The target was a glutaredoxin domain-containing protein from Actinomycetes.

Target sequence: MVAPRMRTVPVAIYGHRWCGITQLIRRALDRAGIGYDYVDLDEHPSVYSRLEALTSGRLRTPVVHIDGEWLMEPSLRQVQAVLARHGVRL

Starting binder sequence: MSKKLKGLSVKELAKELEKLFRKEVKETKKAFKELAKETGGLSKSDFRQDVKIFLSNGQEAFIKAAGLGKSKRKKFEKEARKIRRRIIAEL

This is the structural model for those sequences.
């Protein structure tokens, strides 16, 4: 019997569908079975405007939010490291 | 995606598209190589599929941002397909 998956950390990705880095992050999470929300900034201009305001116009995408930690334009290594601190292995 | 896409000719729009695509592919390939080194993670086949996905999405985003009419959209899609095929073949 496969043990049910324990509670995962909340993960959200804010980015553009044409962004290659965003696509790689999503594939890595999908492959690891890690749930996440994806917010397409081209389809959600109010969210985009809010992120621009919060970053004082210095927004760099993708933005990855992991259980209260916000990463702007992270490498996959940075995403992996933050997830590992929350007990989640890529 | 720049607001400057409105008013561009099909040829000018295709040039901007290729510029974006080559930048995105270059950056993504670098990230993929680093990941493959460290983890034995995503396969080259996965990378090729991901490139196909985000290039197709980029073409769609350009069409929306430029506000192309039916005739210009068809001409642009034809040029964009040539660009995508060329880039994918170079992977």
């Amino acid at each position: 019997m496969v043990a049910p998956r324990m509670r995962t950390v909340p993960v959200a990705i804010y980015g553009h569908r044409w962004c290659g880095i965003t696509q790689l992050i999503r594939r890595a999470l999908d492959r690891a079975g890690i749930g996440y929300d994806y917010v397409d900034l081209d389809e959600h201009p109010s969210v985009y405007s809010r992120l621009e305001a919060l970053t004082s116009g210095r927004l760099r995408t993708p933005v990855v939010h992991i259980d209260g930690e916000w990463l702007m334009e992270p490498s996959l290594r940075q995403v992996q490291a933050v997830l590992a601190r929350h007990g989640v292995r890529l | 995606m720049s607001k400057k896409l409105k008013g561009l000719s099909v040829k000018e729009l295709a040039k901007e598209l290729e510029k974006l695509f080559r930048k995105e592919v270059k950056e993504t390939k670098k990230a993929f190589k680093e990941l493959a080194k460290e983890t034995g993670g995503l396969s080259k086949s996965d990378f090729r599929q991901d490139v196909k996905i985000f290039l197709s999405n980029g073409q769609e985003a350009f069409i929306k941002a430029a506000g192309l009419g039916k005739s210009k959209r068809k001409k642009f899609e034809k040029e964009a397909r040539k660009i995508r095929r060329r880039i994918i073949a170079e992977l």

All structures were modeled, and every effect on binding is a prediction drawn from them rather than a measurement.

## Design 1: K64V

K64V likely made a much poorer binder than the parent sequence (the best design so far, here the starting one). Lys64, in the binder's second helix, had formed a salt bridge with target Glu43, whereas the uncharged valine made no steady contact. The binder shifted, losing the packing of Leu20 and Glu24 on target Trp18 and the hydrogen bond from Asp50 to target Gln23. The lysine may have helped to orient it.

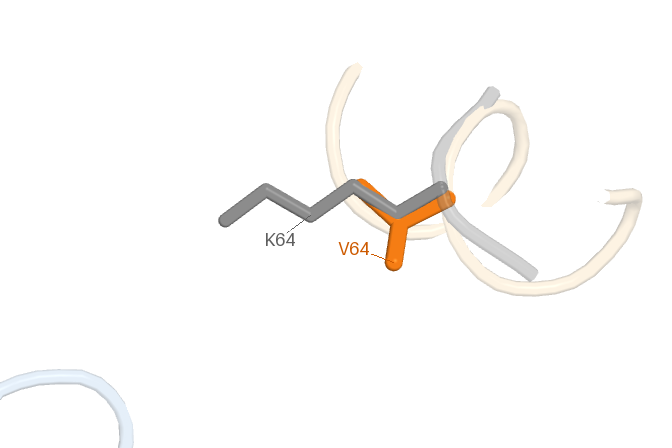
K64V, with the old binder laid onto the new pose; close-ups show old side chains in gray, new ones in orange and target residues in blue, though none is near enough to appear here. Throughout, dashed lines are the polar contacts of just the one model drawn; the text follows the consensus of the predictions, so the two can differ.

## Design 2: F54K+N57L+K64A

In silico, the affinity of F54K+N57L+K64A declined sharply relative to the parent sequence. No reliable binding pose emerged. In the second helix, Phe54 had packed against target Trp18, Cys19 and Gly20, Asn57 had hydrogen-bonded to target Arg17, and Lys64 had paired with target Glu43. The changes removed the aromatic ring, the amide and the charge together, so their effects could not be separated.

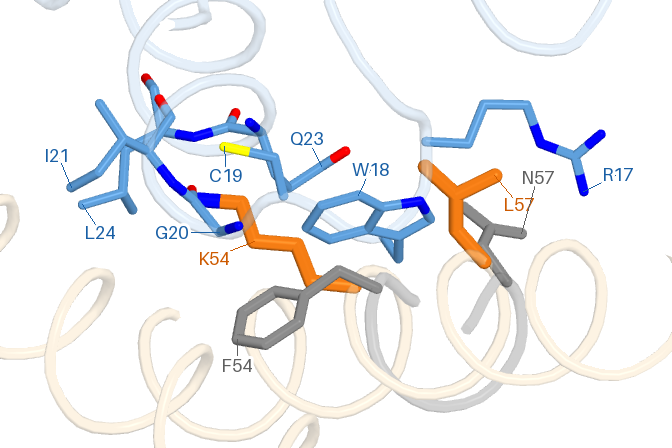
F54K and N57L, laid onto the earlier pose, near target Arg17, Trp18, Cys19 and Gly20.

## Design 3: F54T

With F54T in place, the target was predicted to be engaged far worse than by the parent sequence. The model could not place the binder with confidence. Threonine is small and polar, and probably could not cover the surface of target Trp18, Cys19 and Gly20 as the flat phenyl ring had.

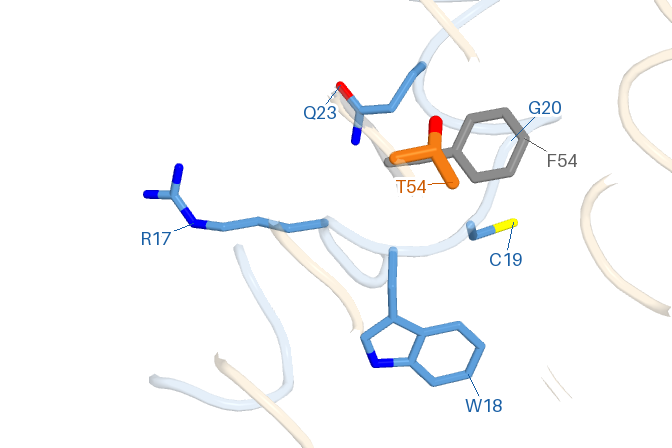
F54T beside target Trp18, Cys19, Gly20 and Gln23.

## Design 4: E24K+L35Y+E60N

The binder was changed by E24K+L35Y+E60N, and a large impairment of binding was predicted. In the first helix, Lys24 still packed on target Trp18 but lacked the glutamate's hydrogen bond to the target Gly20 backbone, while Tyr35 kept the contact with target Leu76. In the second, Asn60 lost the salt bridge to target Arg17. Binder Asn57 gained packing on Trp18, and Asp50 lost its hydrogen bond to target Gln23. The lost polar contacts plausibly mattered, though no single change could be blamed.

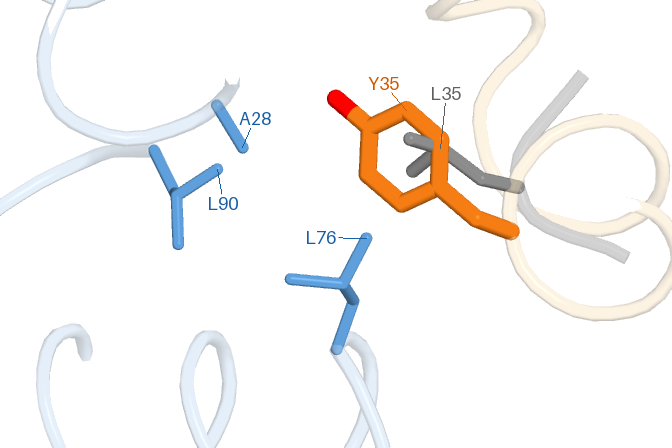
L35Y near target Ala28, Leu76 and Leu90.

## Design 5: E38W

E38W likely gave a poorer binder than the parent sequence. Glu38, in a binder loop, had formed a salt bridge with target Arg77; the tryptophan lay against target Leu76 instead. The bridge from Asp46 to target Arg31 and the packing of Ile53 on target Gln23 also disappeared. The new hydrophobic contact apparently did not make up for these losses.

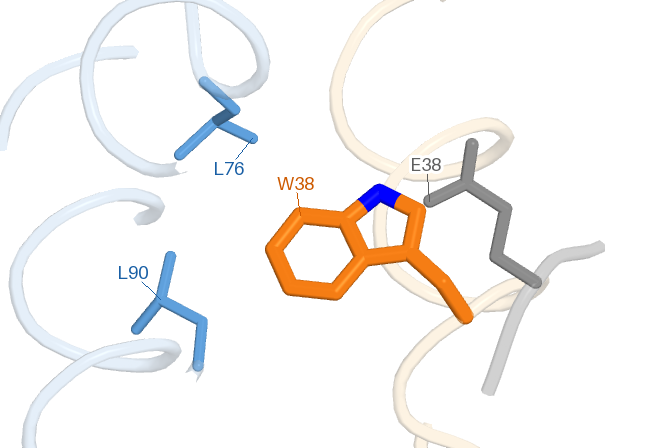
E38W near target Leu76 and Leu90, with the old binder laid onto the new pose.

## Design 6: L42Y+F54W+K64R

The computed affinity of L42Y+F54W+K64R fell far below that of the parent sequence. No dependable pose was found. Leu42, in the binder's loop, had packed on target Arg27, Phe54 on target Trp18 through Gly20, and Lys64 had bridged to target Glu43. Each replacement was larger, so crowding was a possible cause, but its location could not be identified.

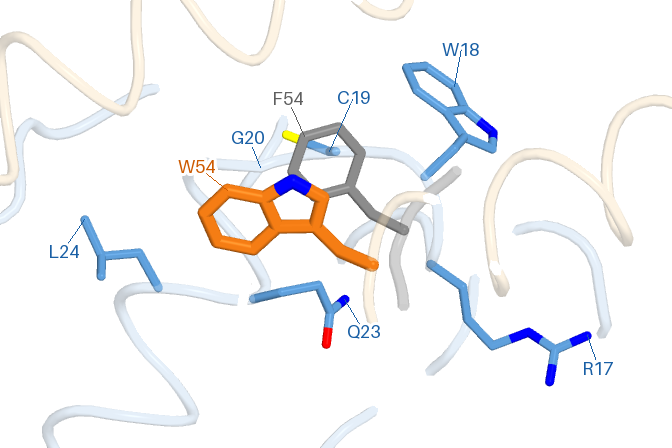
F54W near target Trp18, Cys19, Gly20 and Gln23.

## Design 7: E24Q

With E24Q, the modeled binder engaged the target better than the parent sequence did. Gln24 retained the packing on target Trp18 and the hydrogen bond to the Gly20 backbone, and added contact with Cys19. A neutral amide can hydrogen-bond at a lower desolvation cost than a carboxylate, which may have suited this uncharged patch. E24Q was carried forward.

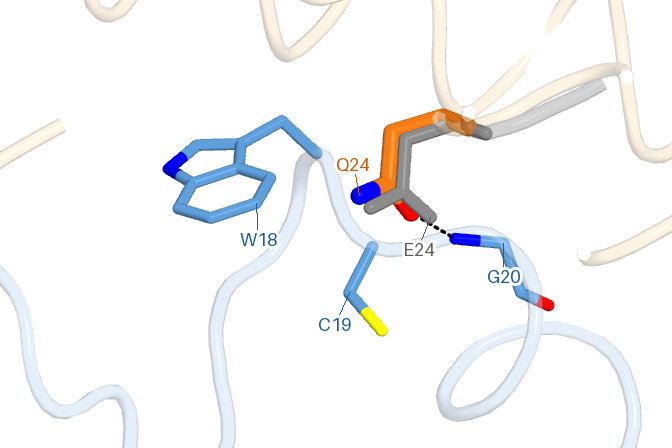
E24Q beside target Trp18, Cys19 and Gly20.

## Design 8: F32W

F32W was introduced, and enhanced binding was predicted. This first-helix position only grazed target Leu24 with either ring, while binder Leu42 gained packing on target Arg27. The direct contacts did not explain the gain, although the larger ring may have helped to seat the loop. The parent sequence now carried E24Q+F32W.

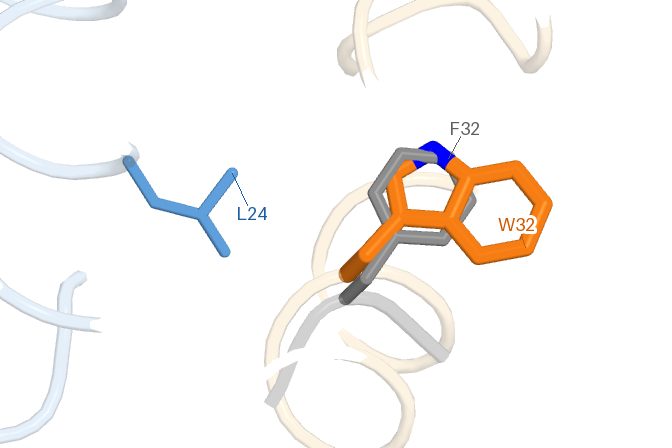
F32W near target Leu24.

## Design 9: A31N

A31N likely produced a far poorer binder than the parent sequence. Ala31, in the first helix, had lightly touched target Ile21 and Leu24, and the variant had no well-defined pose. A larger, polar side chain needs room and a hydrogen-bond partner, which it may not have found in this background.

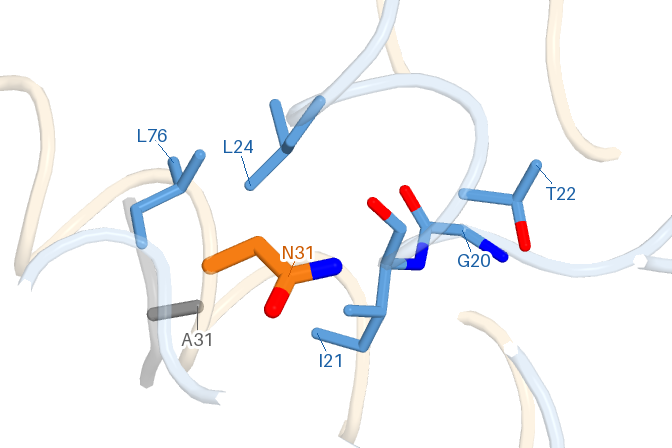
A31N, laid onto the earlier pose, near target Ile21, Leu24 and Leu76.

## Design 10: F54V

In silico, F54V lowered affinity steeply relative to the parent sequence. Valine still reached target Trp18 and Gln23, but not Cys19 or Gly20. Binder Leu20 and Gln24 stopped packing on Trp18, and the Gln24 hydrogen bond moved from the Gly20 backbone to that of Trp18. Hydrophobicity alone seemed insufficient, and the phenyl ring may also have kept neighboring contacts aligned.

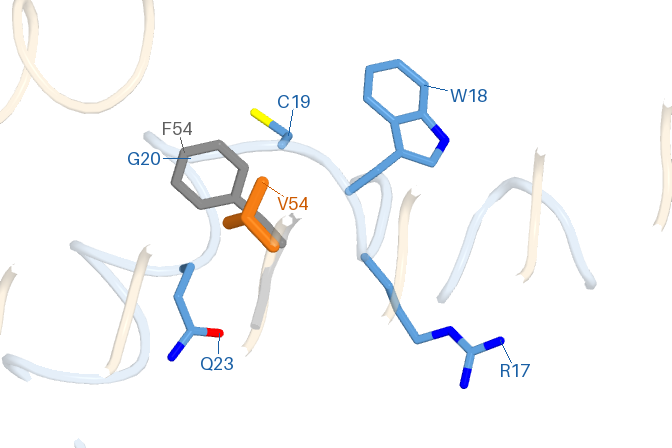
F54V beside target Trp18, Cys19, Gly20 and Gln23.

## Design 11: Q24K

With Q24K in place, predicted engagement was much worse than with the parent sequence. The model did not settle on a pose. Gln24 had packed on target Trp18 and hydrogen-bonded to the Gly20 backbone. Unlike glutamine or glutamate, lysine cannot accept a hydrogen bond through its side chain, which could explain both this result and the bond missing in design 4.

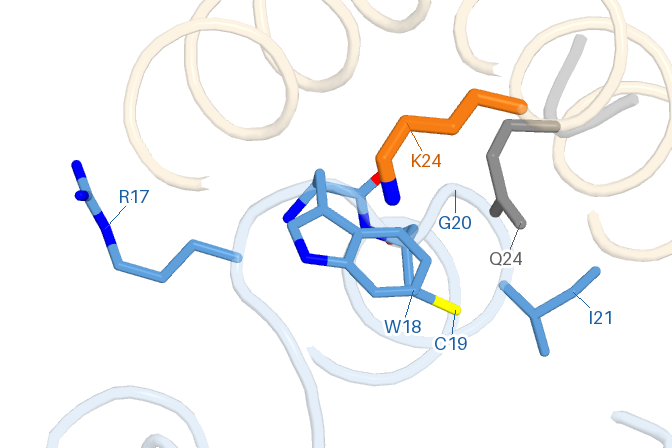
Q24K, laid onto the earlier pose, near target Trp18, Cys19 and Gly20.

## Design 12: F54Q

The binder received F54Q, and the expected consequence was severely impaired binding. No credible pose remained. Glutamine is longer than valine or threonine, but its flexible, polar side chain was presumably a poor substitute for a ring packed against target Trp18, Cys19, Gly20 and Gln23.

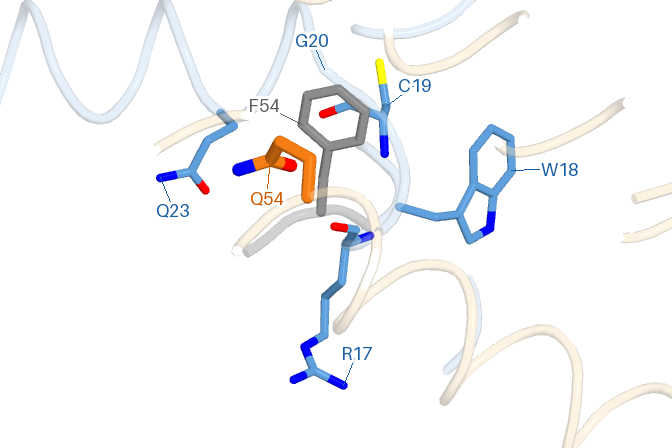
F54Q, laid onto the earlier pose, near target Trp18, Cys19, Gly20 and Gln23.

## Design 13: D46L

D46L likely made the binder much weaker than the parent sequence. Asp46, in the second helix, had packed against target Arg27 and formed a salt bridge with it. With leucine there, the complex could not be modeled confidently, suggesting that this basic patch, which includes Arg31, needed an acidic partner.

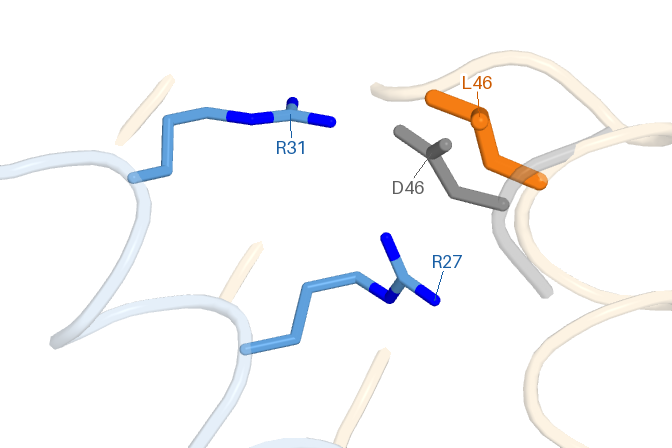
D46L, laid onto the earlier pose, near target Arg27 and Arg31.

## Design 14: A31N+E38D+D50T

The modeled affinity of A31N+E38D+D50T dropped far below that of the parent sequence. Its pose was uncertain. E38D shortened the acid that had paired with target Arg77, and D50T, in the second helix, removed one that had bridged to target Arg27 and hydrogen-bonded to Gln23. Because A31N alone had fared similarly in this parent sequence, the result said little about the other changes.

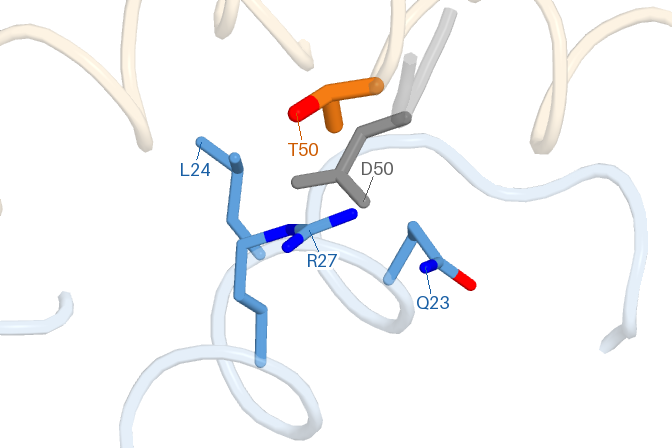
D50T, laid onto the earlier pose, near target Gln23, Leu24 and Arg27.

## Design 15: L35V+E38D+Q49E

With L35V+E38D+Q49E, the target was predicted to be engaged better than by the parent sequence. Val35 still packed on target Leu76, Asp38 kept the salt bridge to target Arg77, and Glu49, in the second helix, only brushed target Arg27, as glutamine had. Binder Leu42 gained packing on target Leu24. Shorter side chains may have allowed a closer fit, and the added negative charge may have complemented the arginines, but neither effect was isolated. All three changes joined the parent sequence.

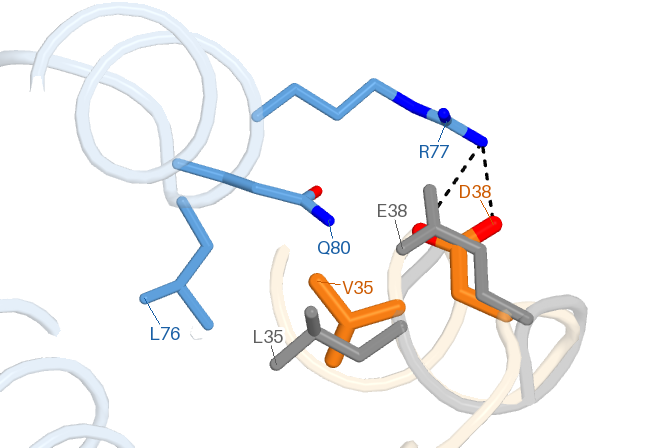
E38D and L35V beside target Leu76, Arg77 and Gln80.

## Design 16: A31N

A31N was made in the updated parent sequence, and a large loss of binding was predicted. Where alanine had grazed target Ile21 and Leu24, asparagine had no consistent partner. The binder moved, losing the packing of Leu42 on target Leu24 and the salt bridge from Asp46 to target Arg27. These surroundings apparently did not accommodate the amide either.

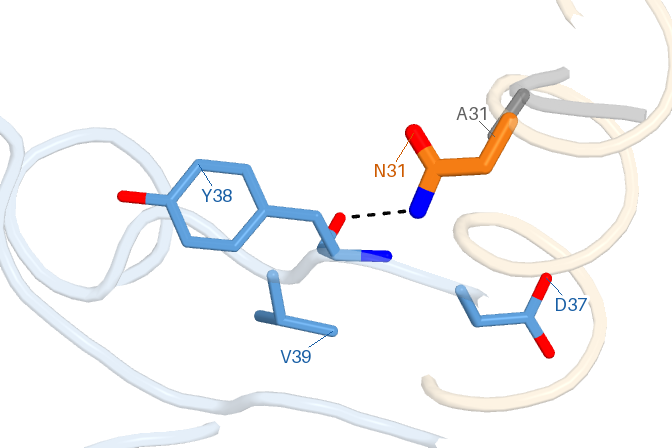
A31N near target Asp37, Tyr38 and Val39, with the old binder laid onto the new pose.

## Design 17: D50L+F54D+N57K

D50L+F54D+N57K likely gave a far poorer binder than the parent sequence. No convincing pose was obtained. Along the second helix, the changes removed the acid facing target Gln23 and Arg27, replaced the ring on target Trp18 with a charge, and put lysine where asparagine had bonded to the target Arg17 backbone. Earlier single changes suggested that losing Phe54 could have sufficed, though the others may have contributed.

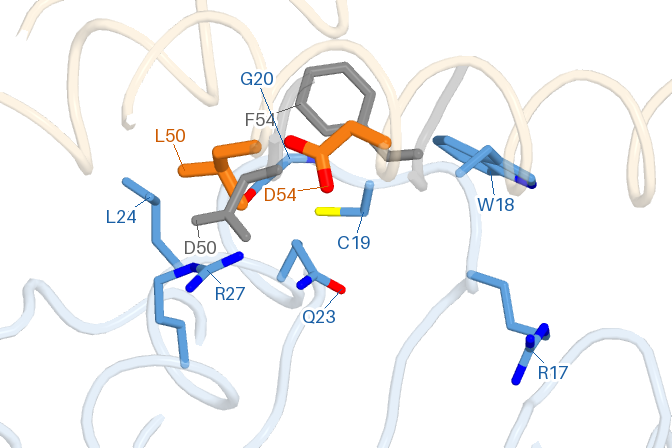
D50L and F54D, laid onto the earlier pose, near target Trp18, Gly20, Gln23 and Arg27.

## Design 18: G58I

In silico, G58I reduced affinity greatly relative to the parent sequence. Gly58, in the second helix, had scarcely reached target Trp18. Isoleucine packed against it, as did binder Asn57, while Trp32 and Leu42 gained contact with target Leu24 and Ala28, respectively. However, binder Leu20 and Gln24 lost their packing on Trp18, and Phe54 lost target Cys19. The added bulk probably displaced the target tryptophan from a more favorable fit.

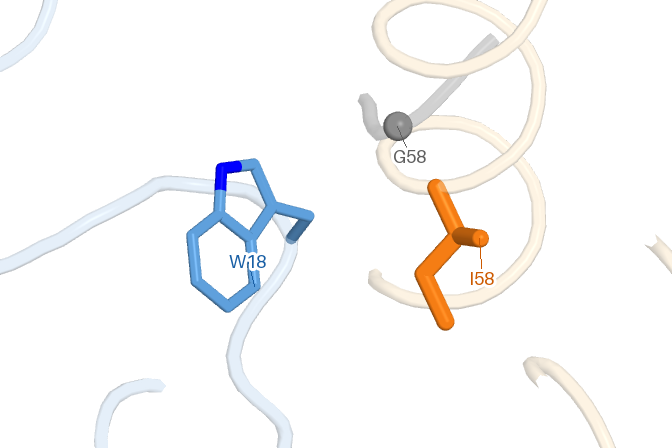
G58I beside target Trp18.

## Design 19: L20F+A31N+D50T

With L20F+A31N+D50T in place, the model had the target engaged better than by the parent sequence. Phe20, in the first helix, packed on target Trp18 as leucine had, although Gln24 no longer did. Asn31 now packed on target Ile21 and Ser75 and hydrogen-bonded to the Leu76 backbone. Thr50 gave up the aspartate's polar bonds to target Gln23 and Arg27, packing on Gln23 and Leu24 instead. Binder Trp32, Val35 and Leu42 gained contact with target Leu24, Arg77 and Ala28, respectively.

The combination may have seated the binder so that the Asn31 amide found a partner. A31N and D50T had fared poorly together in design 14, which lacked L20F, L35V and Q49E, so their value seemed to depend on context, and no single change could be credited. All three were kept.

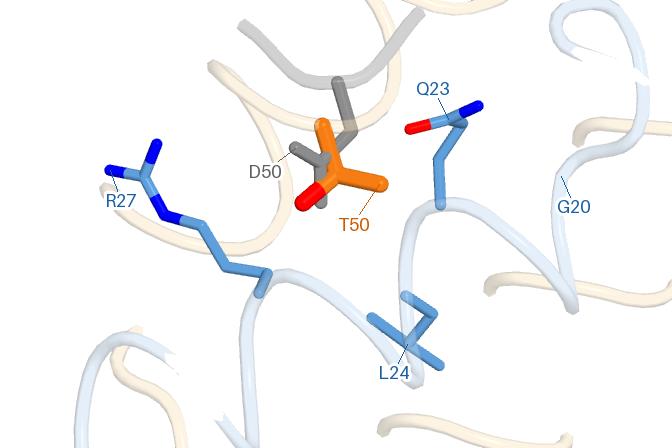
D50T near target Gly20, Gln23, Leu24 and Arg27.

## Final design and target preferences

Design 19 was the best overall, carrying L20F+E24Q+A31N+F32W+L35V+E38D+Q49E+D50T. It was predicted to bind far better than the starting design, and its interface was modeled with confidence.

Final binder sequence: MSKKLKGLSVKELAKELEKFFRKQVKETKKNWKEVAKDTGGLSKSDFRETVKIFLSNGQEAFIKAAGLGKSKRKKFEKEARKIRRRIIAEL

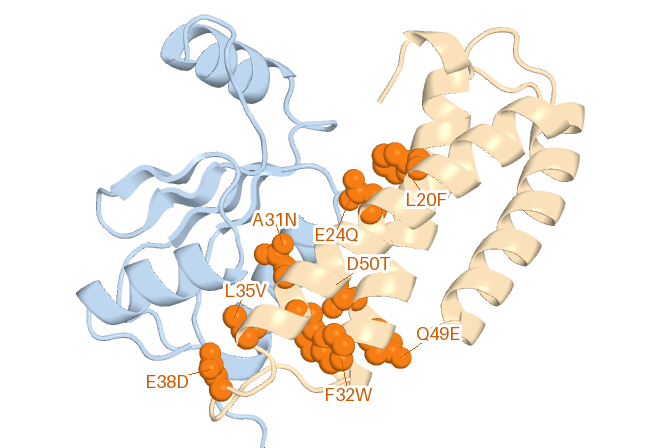
The final complex, with the target in pale blue, the binder in pale orange and side chains that differ from the start as orange spheres.

Around target Trp18 and Gly20, the predictions favored phenylalanine at binder position 54, a hydrophobic residue at 20, neutral glutamine at 24 and glycine over isoleucine at 58. Binder Asn57 held the neighboring target Arg17 backbone. Along the target helix, the favored design paired Asp46 with Arg27 and Arg31, and packed Thr28, Trp32, Leu42 and Thr50 around Leu24. Near target Leu76, Arg77 and Gln80, it used a compact hydrophobic residue at 35 and an acid at 38, which ended up hydrogen-bonded to Gln80. Asn31 was favored only in the final combination, where it reached the Leu76 backbone.

The predictions argued against every tested replacement of binder Phe54, lysine at 24, bulk at 58, and hydrophobic substitutes for the acids at 38 and 46. They also disfavored valine at 64, although Lys64 made no steady target contact in the final model.